Side-chain swaps in a minibinder against a DUF4031 domain-containing protein

The target is a DUF4031 domain-containing protein.

Target sequence: MTVYVDSLMSRGWKMRGHSVKNCHMFTDGDISELHDMAEAIGMKRSWFQNKRVPHYDLREVRRNDAIKLGAVSVTNREAVLIWRKMK

Starting binder: SEESFEEQFMKLLSLLPKKSIQKLINLYEELAEEYEEEDEEYYDAFIENATKIISNATGLDAEDISILLEMLAHDEPLETIYEIILEMAQ

Predicted starting complex, target first:
């Protein structure tokens, strides 16, 4: 079971500006692993996005913290391939 | 700086002839009659068929197109994607 972070990307199209960049943090394993990592890097549980792919949105500093704690950096292509297997 | 998925999608749409943009509009509208807004099968059907339309029209790699659409669909509801398509049709 692994916690992943994908690439930092700008968000939204009608409100921009270069807006704040973030990435997805997600797992292909037990959801408790994702929540434990989120807590370890200082995220609030209420920031969890229980969407098509359950995830947290991380900005650059928290992305770096997650990697230091063992999250695996993936490309956006790799992320989608993982998401497809989770379906 | 890196472009947003929406900006990448708008660039991709700018490569399409008018008839392909119309095919994407028709695809969304047909699927909206068959599916509930939050149905996972609705997203899958849209992404699969939109990928084919765009790949056939541009010759670009279908997998690259589907990756972009998947990333976009995780950030935005399909209605937002449709609004982008409509703006490119104007």
């Amino acid at each position: 079971m692994t916690v992943y972070v994908d690439s930092l990307m700008s968000r939204g199209w009608k409100m921009r500006g270069h807006s704040v960049k973030n990435c997805h943090m997600f797992t292909d394993g037990d959801i408790s692993e994702l929540h434990d990592m989120a807590e370890a890097i200082g995220m609030k549980r209420s920031w969890f996005q229980n969407k098509r792919v359950p995830h947290y949105d991380l900005r650059e500093v928290r992305r770096n913290d997650a990697i230091k704690l063992g999250a695996v950096s993936v490309t956006n292509r790799e992320a989608v391939l993982i998401w497809r297997k989770m379906k | 700086s890196e472009e947003s998925f929406e900006e990448q999608f708008m660039k991709l749409l700018s490569l399409l002839p008018k008839k392909s943009i119309q095919k994407l509009i028709n695809l969304y509208e047909e699927l909206a009659e068959e599916y509930e807004e939050e149905d996972e099968e609705y997203y899958d059907a849209f992404i699969e068929n939109a990928t084919k339309i765009i790949s056939n029209a541009t010759g670009l790699d279908a997998e690259d197109i589907s990756i972009l659409l998947e990333m976009l669909a995780h950030d935005e509801p399909l209605e937002t994607i449709y609004e982008i398509i409509l703006e490119m049709a104007q």

All structures and effects on binding described here come from a prediction model, and none is a laboratory measurement.

The first candidate applies M10Q+E40D+I67L to the starting binder, and predicted binding is reduced. Beforehand, binder M10 grazes target W13, E40 forms salt bridges with target R52 and K87, and I67 rests against target R77 and V80. Afterwards the binder cannot be placed reliably, so there are no new contacts to read and no single swap can be blamed. The starting design remains the current lead.

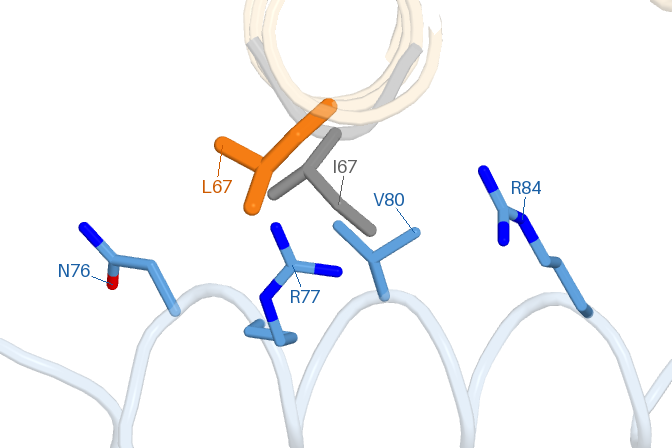
Binder swap I67L, with the old side chain in gray, the new one in orange, and target N76, R77, V80 and R84 in blue. Here and below, any dashes link polar atoms that lie close in one sampled model; the text counts only contacts that most of the models share.

E2D+F5I+E87A leaves predicted binding about unchanged. In the binder's opening loop, D2 trades contact with target M9 for a backbone hydrogen bond to target S10 and a salt bridge with target K21. Binder I5 still meets target M9, but A87 gives up target W13, and binder M71 loses target V80 and W83. The gains and losses may cancel, and the swaps are not kept.

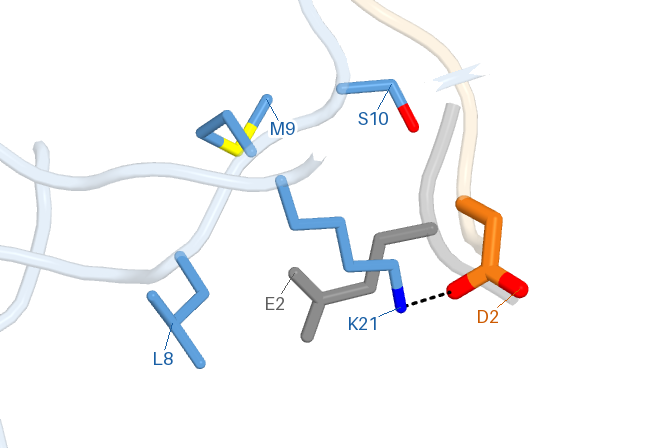
Binder swap E2D with target L8, M9, S10 and K21.

I21K, in binder helix 2, ranks about level with the current lead. Neither isoleucine nor lysine makes lasting contact with the target, which probably explains why the added charge matters so little. I21 stays.

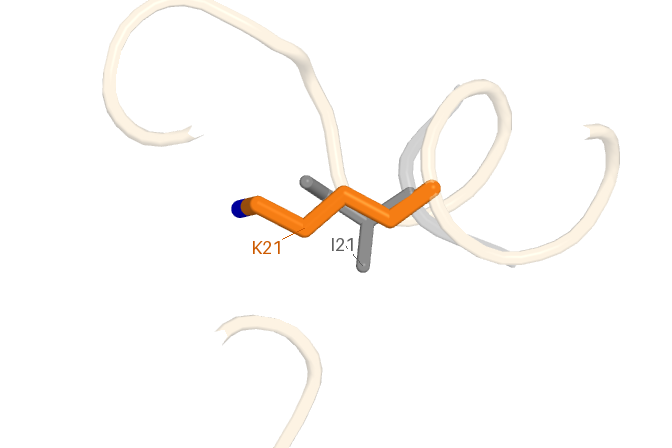
Binder swap I21K, with no target residue near enough to draw.

With E7D in helix 1, computed binding holds steady. Binder E7 only brushes target R16, and the shorter aspartate has no regular partner. That marginal contact seems to contribute little, and the current lead stands.

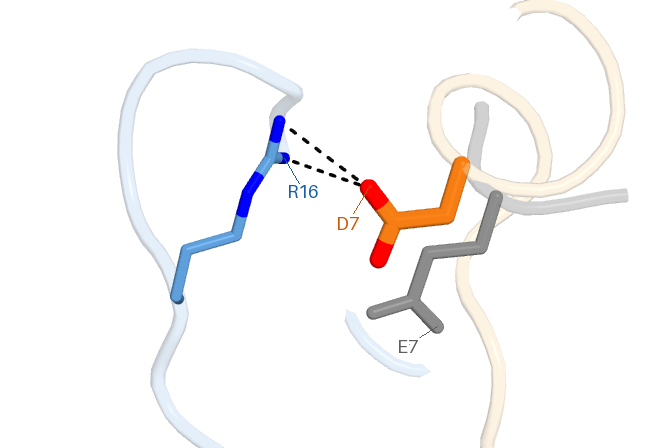
Binder swap E7D with target R16.

D75E, in helix 4, is expected to leave affinity much the same. Both acids form a salt bridge with target R11 and a hydrogen bond to target H24, and the longer glutamate also leans on that histidine. The site appears to accept a carboxylate at either length. D75 is retained.

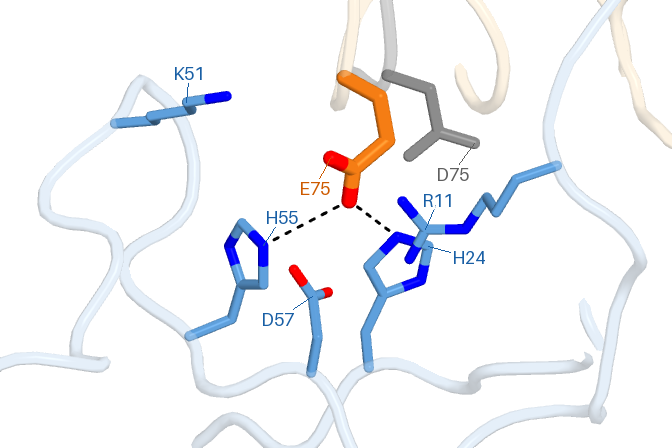
Binder swap D75E with target R11, H24, K51, H55 and D57.

The candidate E2Y makes no clear difference to predicted binding. Binder E2 lies against target M9, whereas tyrosine spreads over target L8, M9 and K21 and adds a backbone hydrogen bond to target S10. Extra contact so near the chain end may be worth little, and the swap is dropped.

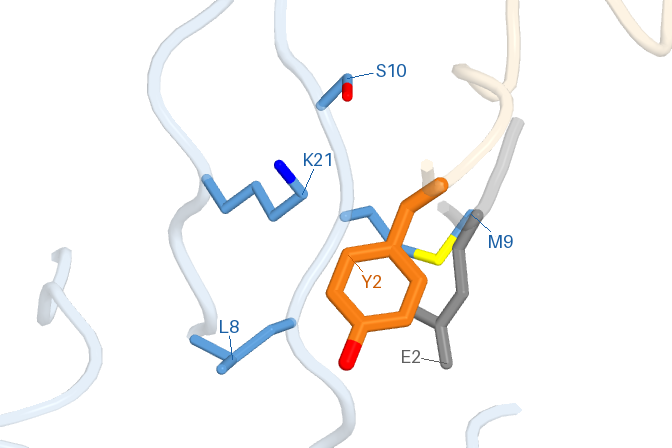
Binder swap E2Y with target L8, M9, S10 and K21.

I67W+M71R+H74I, all in helix 4, ranks worse. In the current lead, binder I67 contacts target R77 and V80, M71 contacts target N76, V80 and W83, and H74 contacts target V53 and W83. The candidate has no dependable docked arrangement. A bulky ring or a new charge could disrupt this largely nonpolar patch, but the three effects cannot be separated. None of the swaps is carried forward.

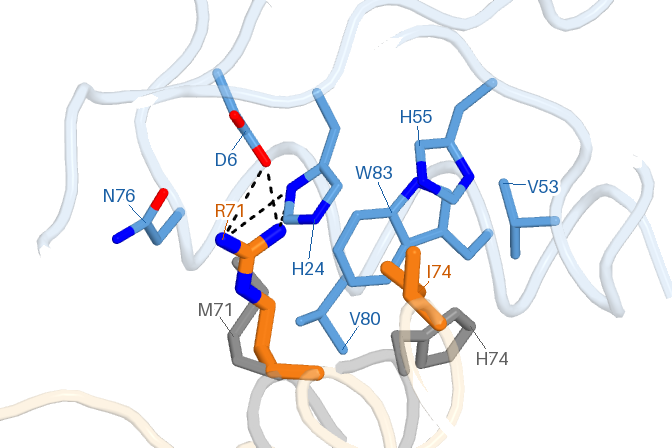
Binder swaps M71R and H74I with target D6, H24, V53, H55, N76, V80 and W83.

With H74V alone, computed binding goes up sharply. Valine keeps the histidine's contacts with target V53 and W83 and adds target H24, while binder E70 gains a salt bridge with target R52. A compact nonpolar side chain plausibly fits among these residues better than a polar ring, letting helix 4 settle against the target. This candidate becomes the current lead.

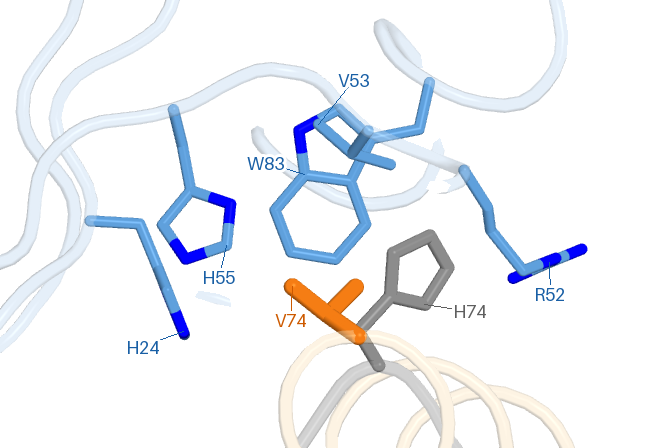
Binder swap H74V with target H24, R52, V53, H55 and W83.

F5Q, in helix 1, leaves predicted binding essentially unchanged. Binder F5 touches target M9 and N76, while glutamine keeps only the methionine, and binder E2 loses its backbone hydrogen bond to target S10. The aromatic ring looks dispensable, though the swap is not adopted.

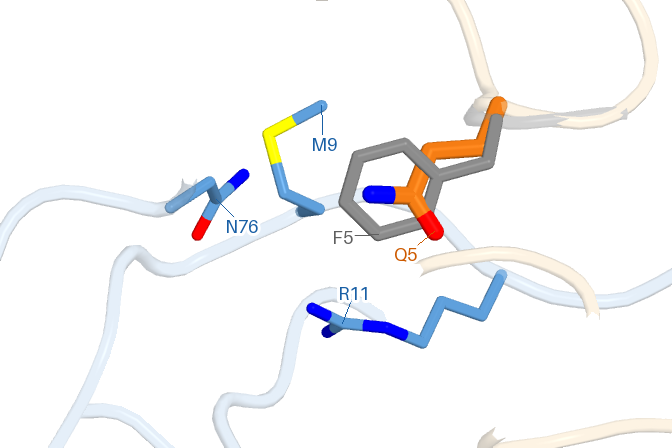
Binder swap F5Q with target M9, R11 and N76.

Y43W, in helix 3, is expected to enhance affinity. Its own contact does not explain this, since tyrosine sits against target R52 and tryptophan only skims it. Nearby, however, binder E40 gains a backbone hydrogen bond to that arginine while losing its salt bridge with target K87, and binder A73 also comes to rest against the arginine. The benefit may lie in how the surrounding residues hold target R52. W43 joins V74 in the current lead.

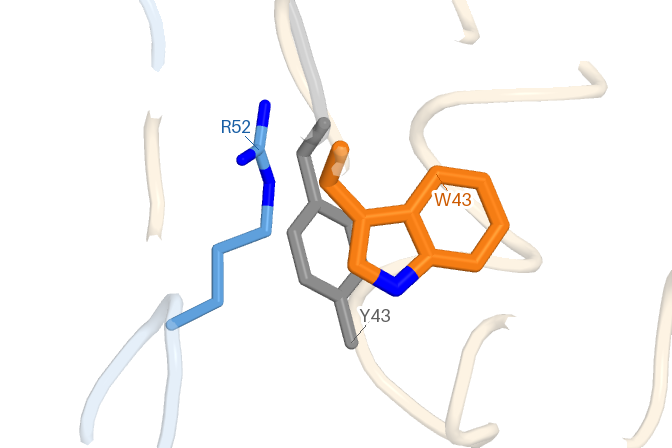
Binder swap Y43W with target R52.

F5L ranks about the same as the current lead. Leucine lies against target M9 just as phenylalanine does, so a smaller hydrophobic group seems sufficient here. The current lead is retained.

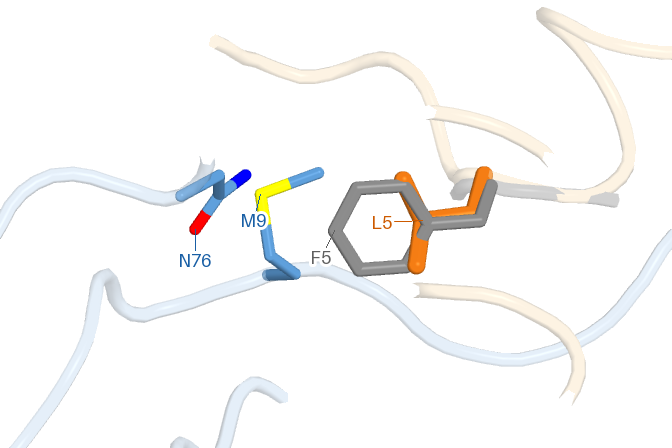
Binder swap F5L with target M9 and N76.

E87K reverses a charge in helix 5, and computed binding hardly moves. Binder E87 touches target W13 and forms a salt bridge with target K14, and lysine does neither. Binder S4 also loses its hydrogen bond to the backbone of target G12, and binder E6 parts from target G12 and W13. These contacts with the target loop appear to be secondary. The swap is set aside.

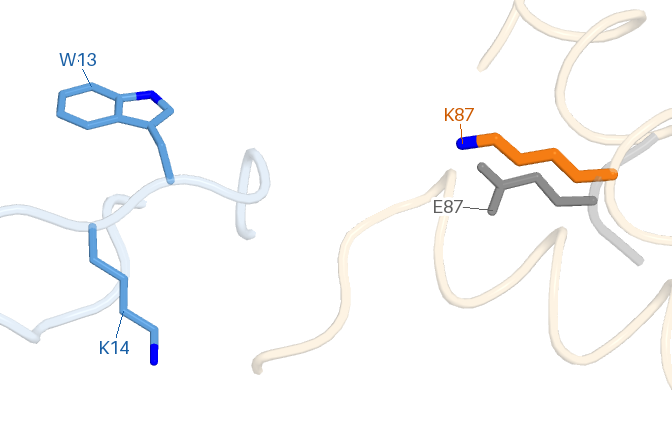
Binder swap E87K with target W13 and K14.

For Q8S+E63A+I67Q, predicted binding is greatly reduced. In the current lead, binder Q8 only grazes target M9, but E63 forms salt bridges with target R77 and R84, and I67 lies against target R77 and V80. No trustworthy complex emerges for the candidate. Removing both a charge and a hydrophobic contact from helix 4 is a likely cause, although this candidate isolates neither. All three swaps are discarded.

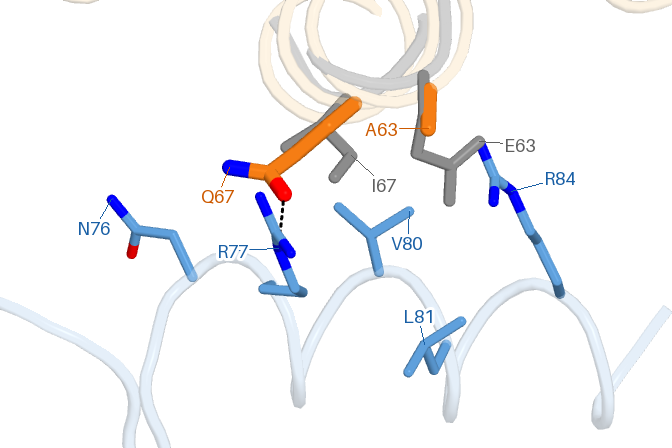
Binder swaps I67Q and E63A with target N76, R77, V80, L81 and R84.

With V74W, computed binding goes down. Tryptophan keeps the valine's contacts with target H24, V53 and W83 and reaches on to target F26 and A79. Contacts shift elsewhere too: binder S4 and E6 lose target G12, F5 gains target N76, and E40 exchanges its backbone hydrogen bond to target R52 for a salt bridge with target K87. The large ring may touch more of the target at the cost of displacing the rest of the binder. V74 stays.

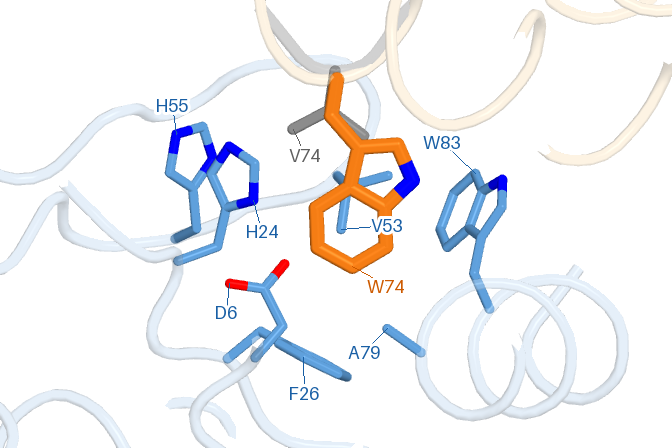
Binder swap V74W with target D6, H24, F26, V53, H55, A79 and W83.

E63Y, in helix 4, is expected to reduce affinity. Glutamate pairs with target R77 and R84, while tyrosine merely rests against the first of these. Binder E70 picks up a salt bridge with target R84 and F5 reaches target N76, apparently without making up the loss. The two arginines seem to prefer a negative charge to an aromatic surface, and E63 is kept.

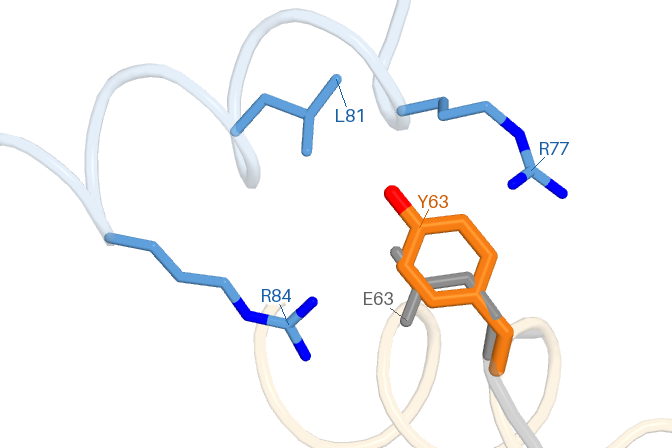
Binder swap E63Y with target R77, L81 and R84.

A73G, further along helix 4, ranks worse. Alanine nestles against target R52, which glycine scarcely reaches. Binder E40 loses its backbone hydrogen bond to that arginine and binder D44 its salt bridge with it, although binder W43 gains contact there. The methyl group may help position the arginine, and glycine may also destabilize the helix. The current lead keeps A73.

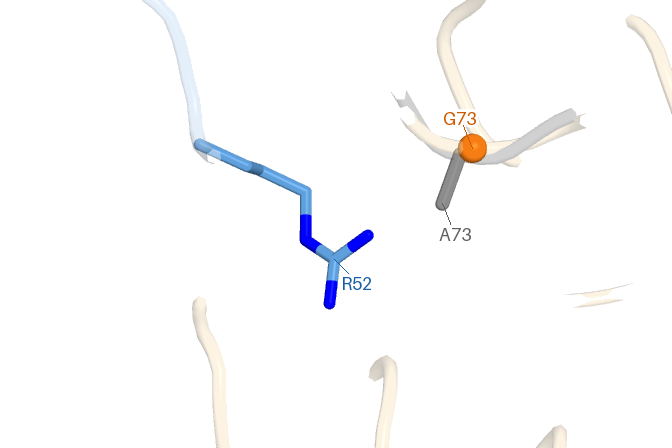
Binder swap A73G with target R52.

After S4N in the opening loop, predicted binding is about unchanged. Asparagine reproduces the serine's contacts with target S10 and R11 and its hydrogen bond to the backbone of target G12. Binder E2 loses its backbone hydrogen bond to target S10, and E87 loses target W13, at no evident cost. Either small polar residue seems to serve, and S4 remains.

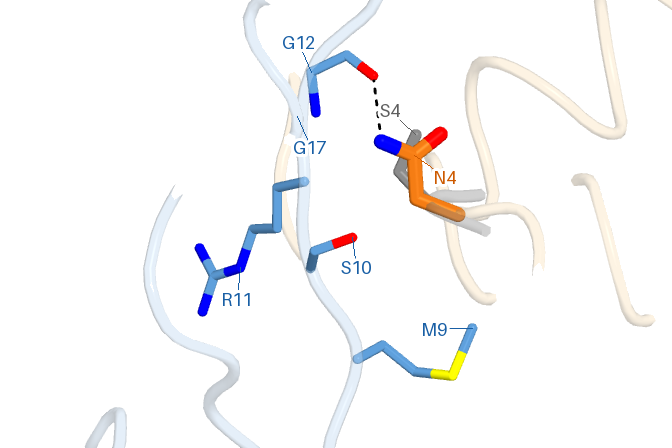
Binder swap S4N with target M9, S10, R11, G12 and G17.

For F5L+E40D+E76H, predicted binding is improved. Binder L5 keeps the contact with target M9. In helix 3, D40 retains the backbone hydrogen bond to target R52 and now also lies against that residue. In the loop after helix 4, H76 lightly touches target W13, where glutamate had no consistent partner. F5L alone is neutral on the same lead, which suggests a role for the other two swaps or for the combination, but neither is tested alone. All three are carried forward.

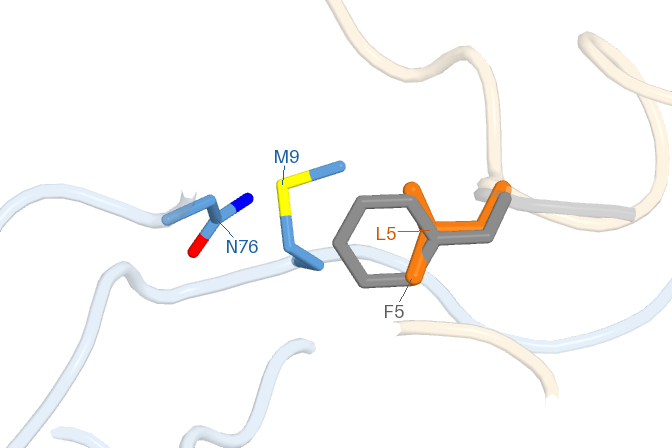
Binder swap F5L with target M9 and N76.

The best design overall carries F5L+E40D+Y43W+H74V+E76H. It ranks far better than the starting binder, and its interface is predicted with confidence.

Final binder: SEESLEEQFMKLLSLLPKKSIQKLINLYEELAEEYEEEDDEYWDAFIENATKIISNATGLDAEDISILLEMLAVDHPLETIYEIILEMAQ

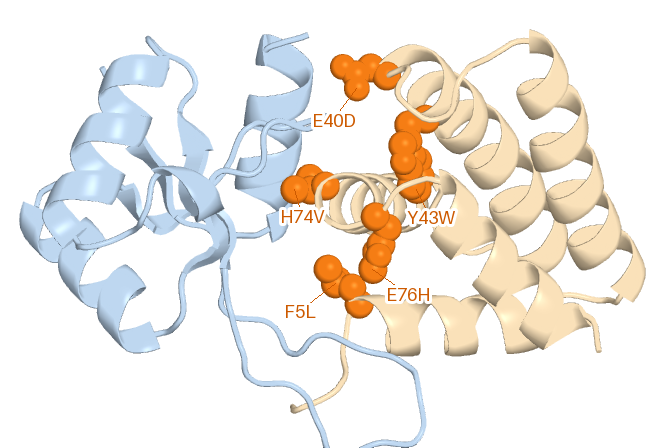
The whole final complex, with the target in pale blue, the binder in pale orange, and side chains that differ from the start as orange spheres.

The predictions favor an interface built on binder helix 4, with a nonpolar center. Binder I67 and M71 cover the target helix around V80, and binder V74 fits among target H24, V53, H55 and W83. Position 74 gives the clearest lesson, as compact valine ranks far above histidine and also above tryptophan. Every candidate that replaces I67 ranks worse, but each includes other swaps, so keeping isoleucine is a precaution.

Around that center, the predictions favor acids facing the target's basic residues. Binder E63 pairs with target R77 and R84, E70 with target R52 and K87, and either aspartate or glutamate at binder position 75 with target R11. They also favor surrounding target R52, as binder D40, W43, D44 and A73 do in the final design.

Binder positions 2, 4, 5, 7, 21 and 87 tolerate the swaps tried, and adding or removing contacts there alone changes predicted binding little. The changes to avoid are a bulky ring at binder position 74, loss of the acid at 63, glycine at 73, and several drastic swaps at once along the binding face of helix 4.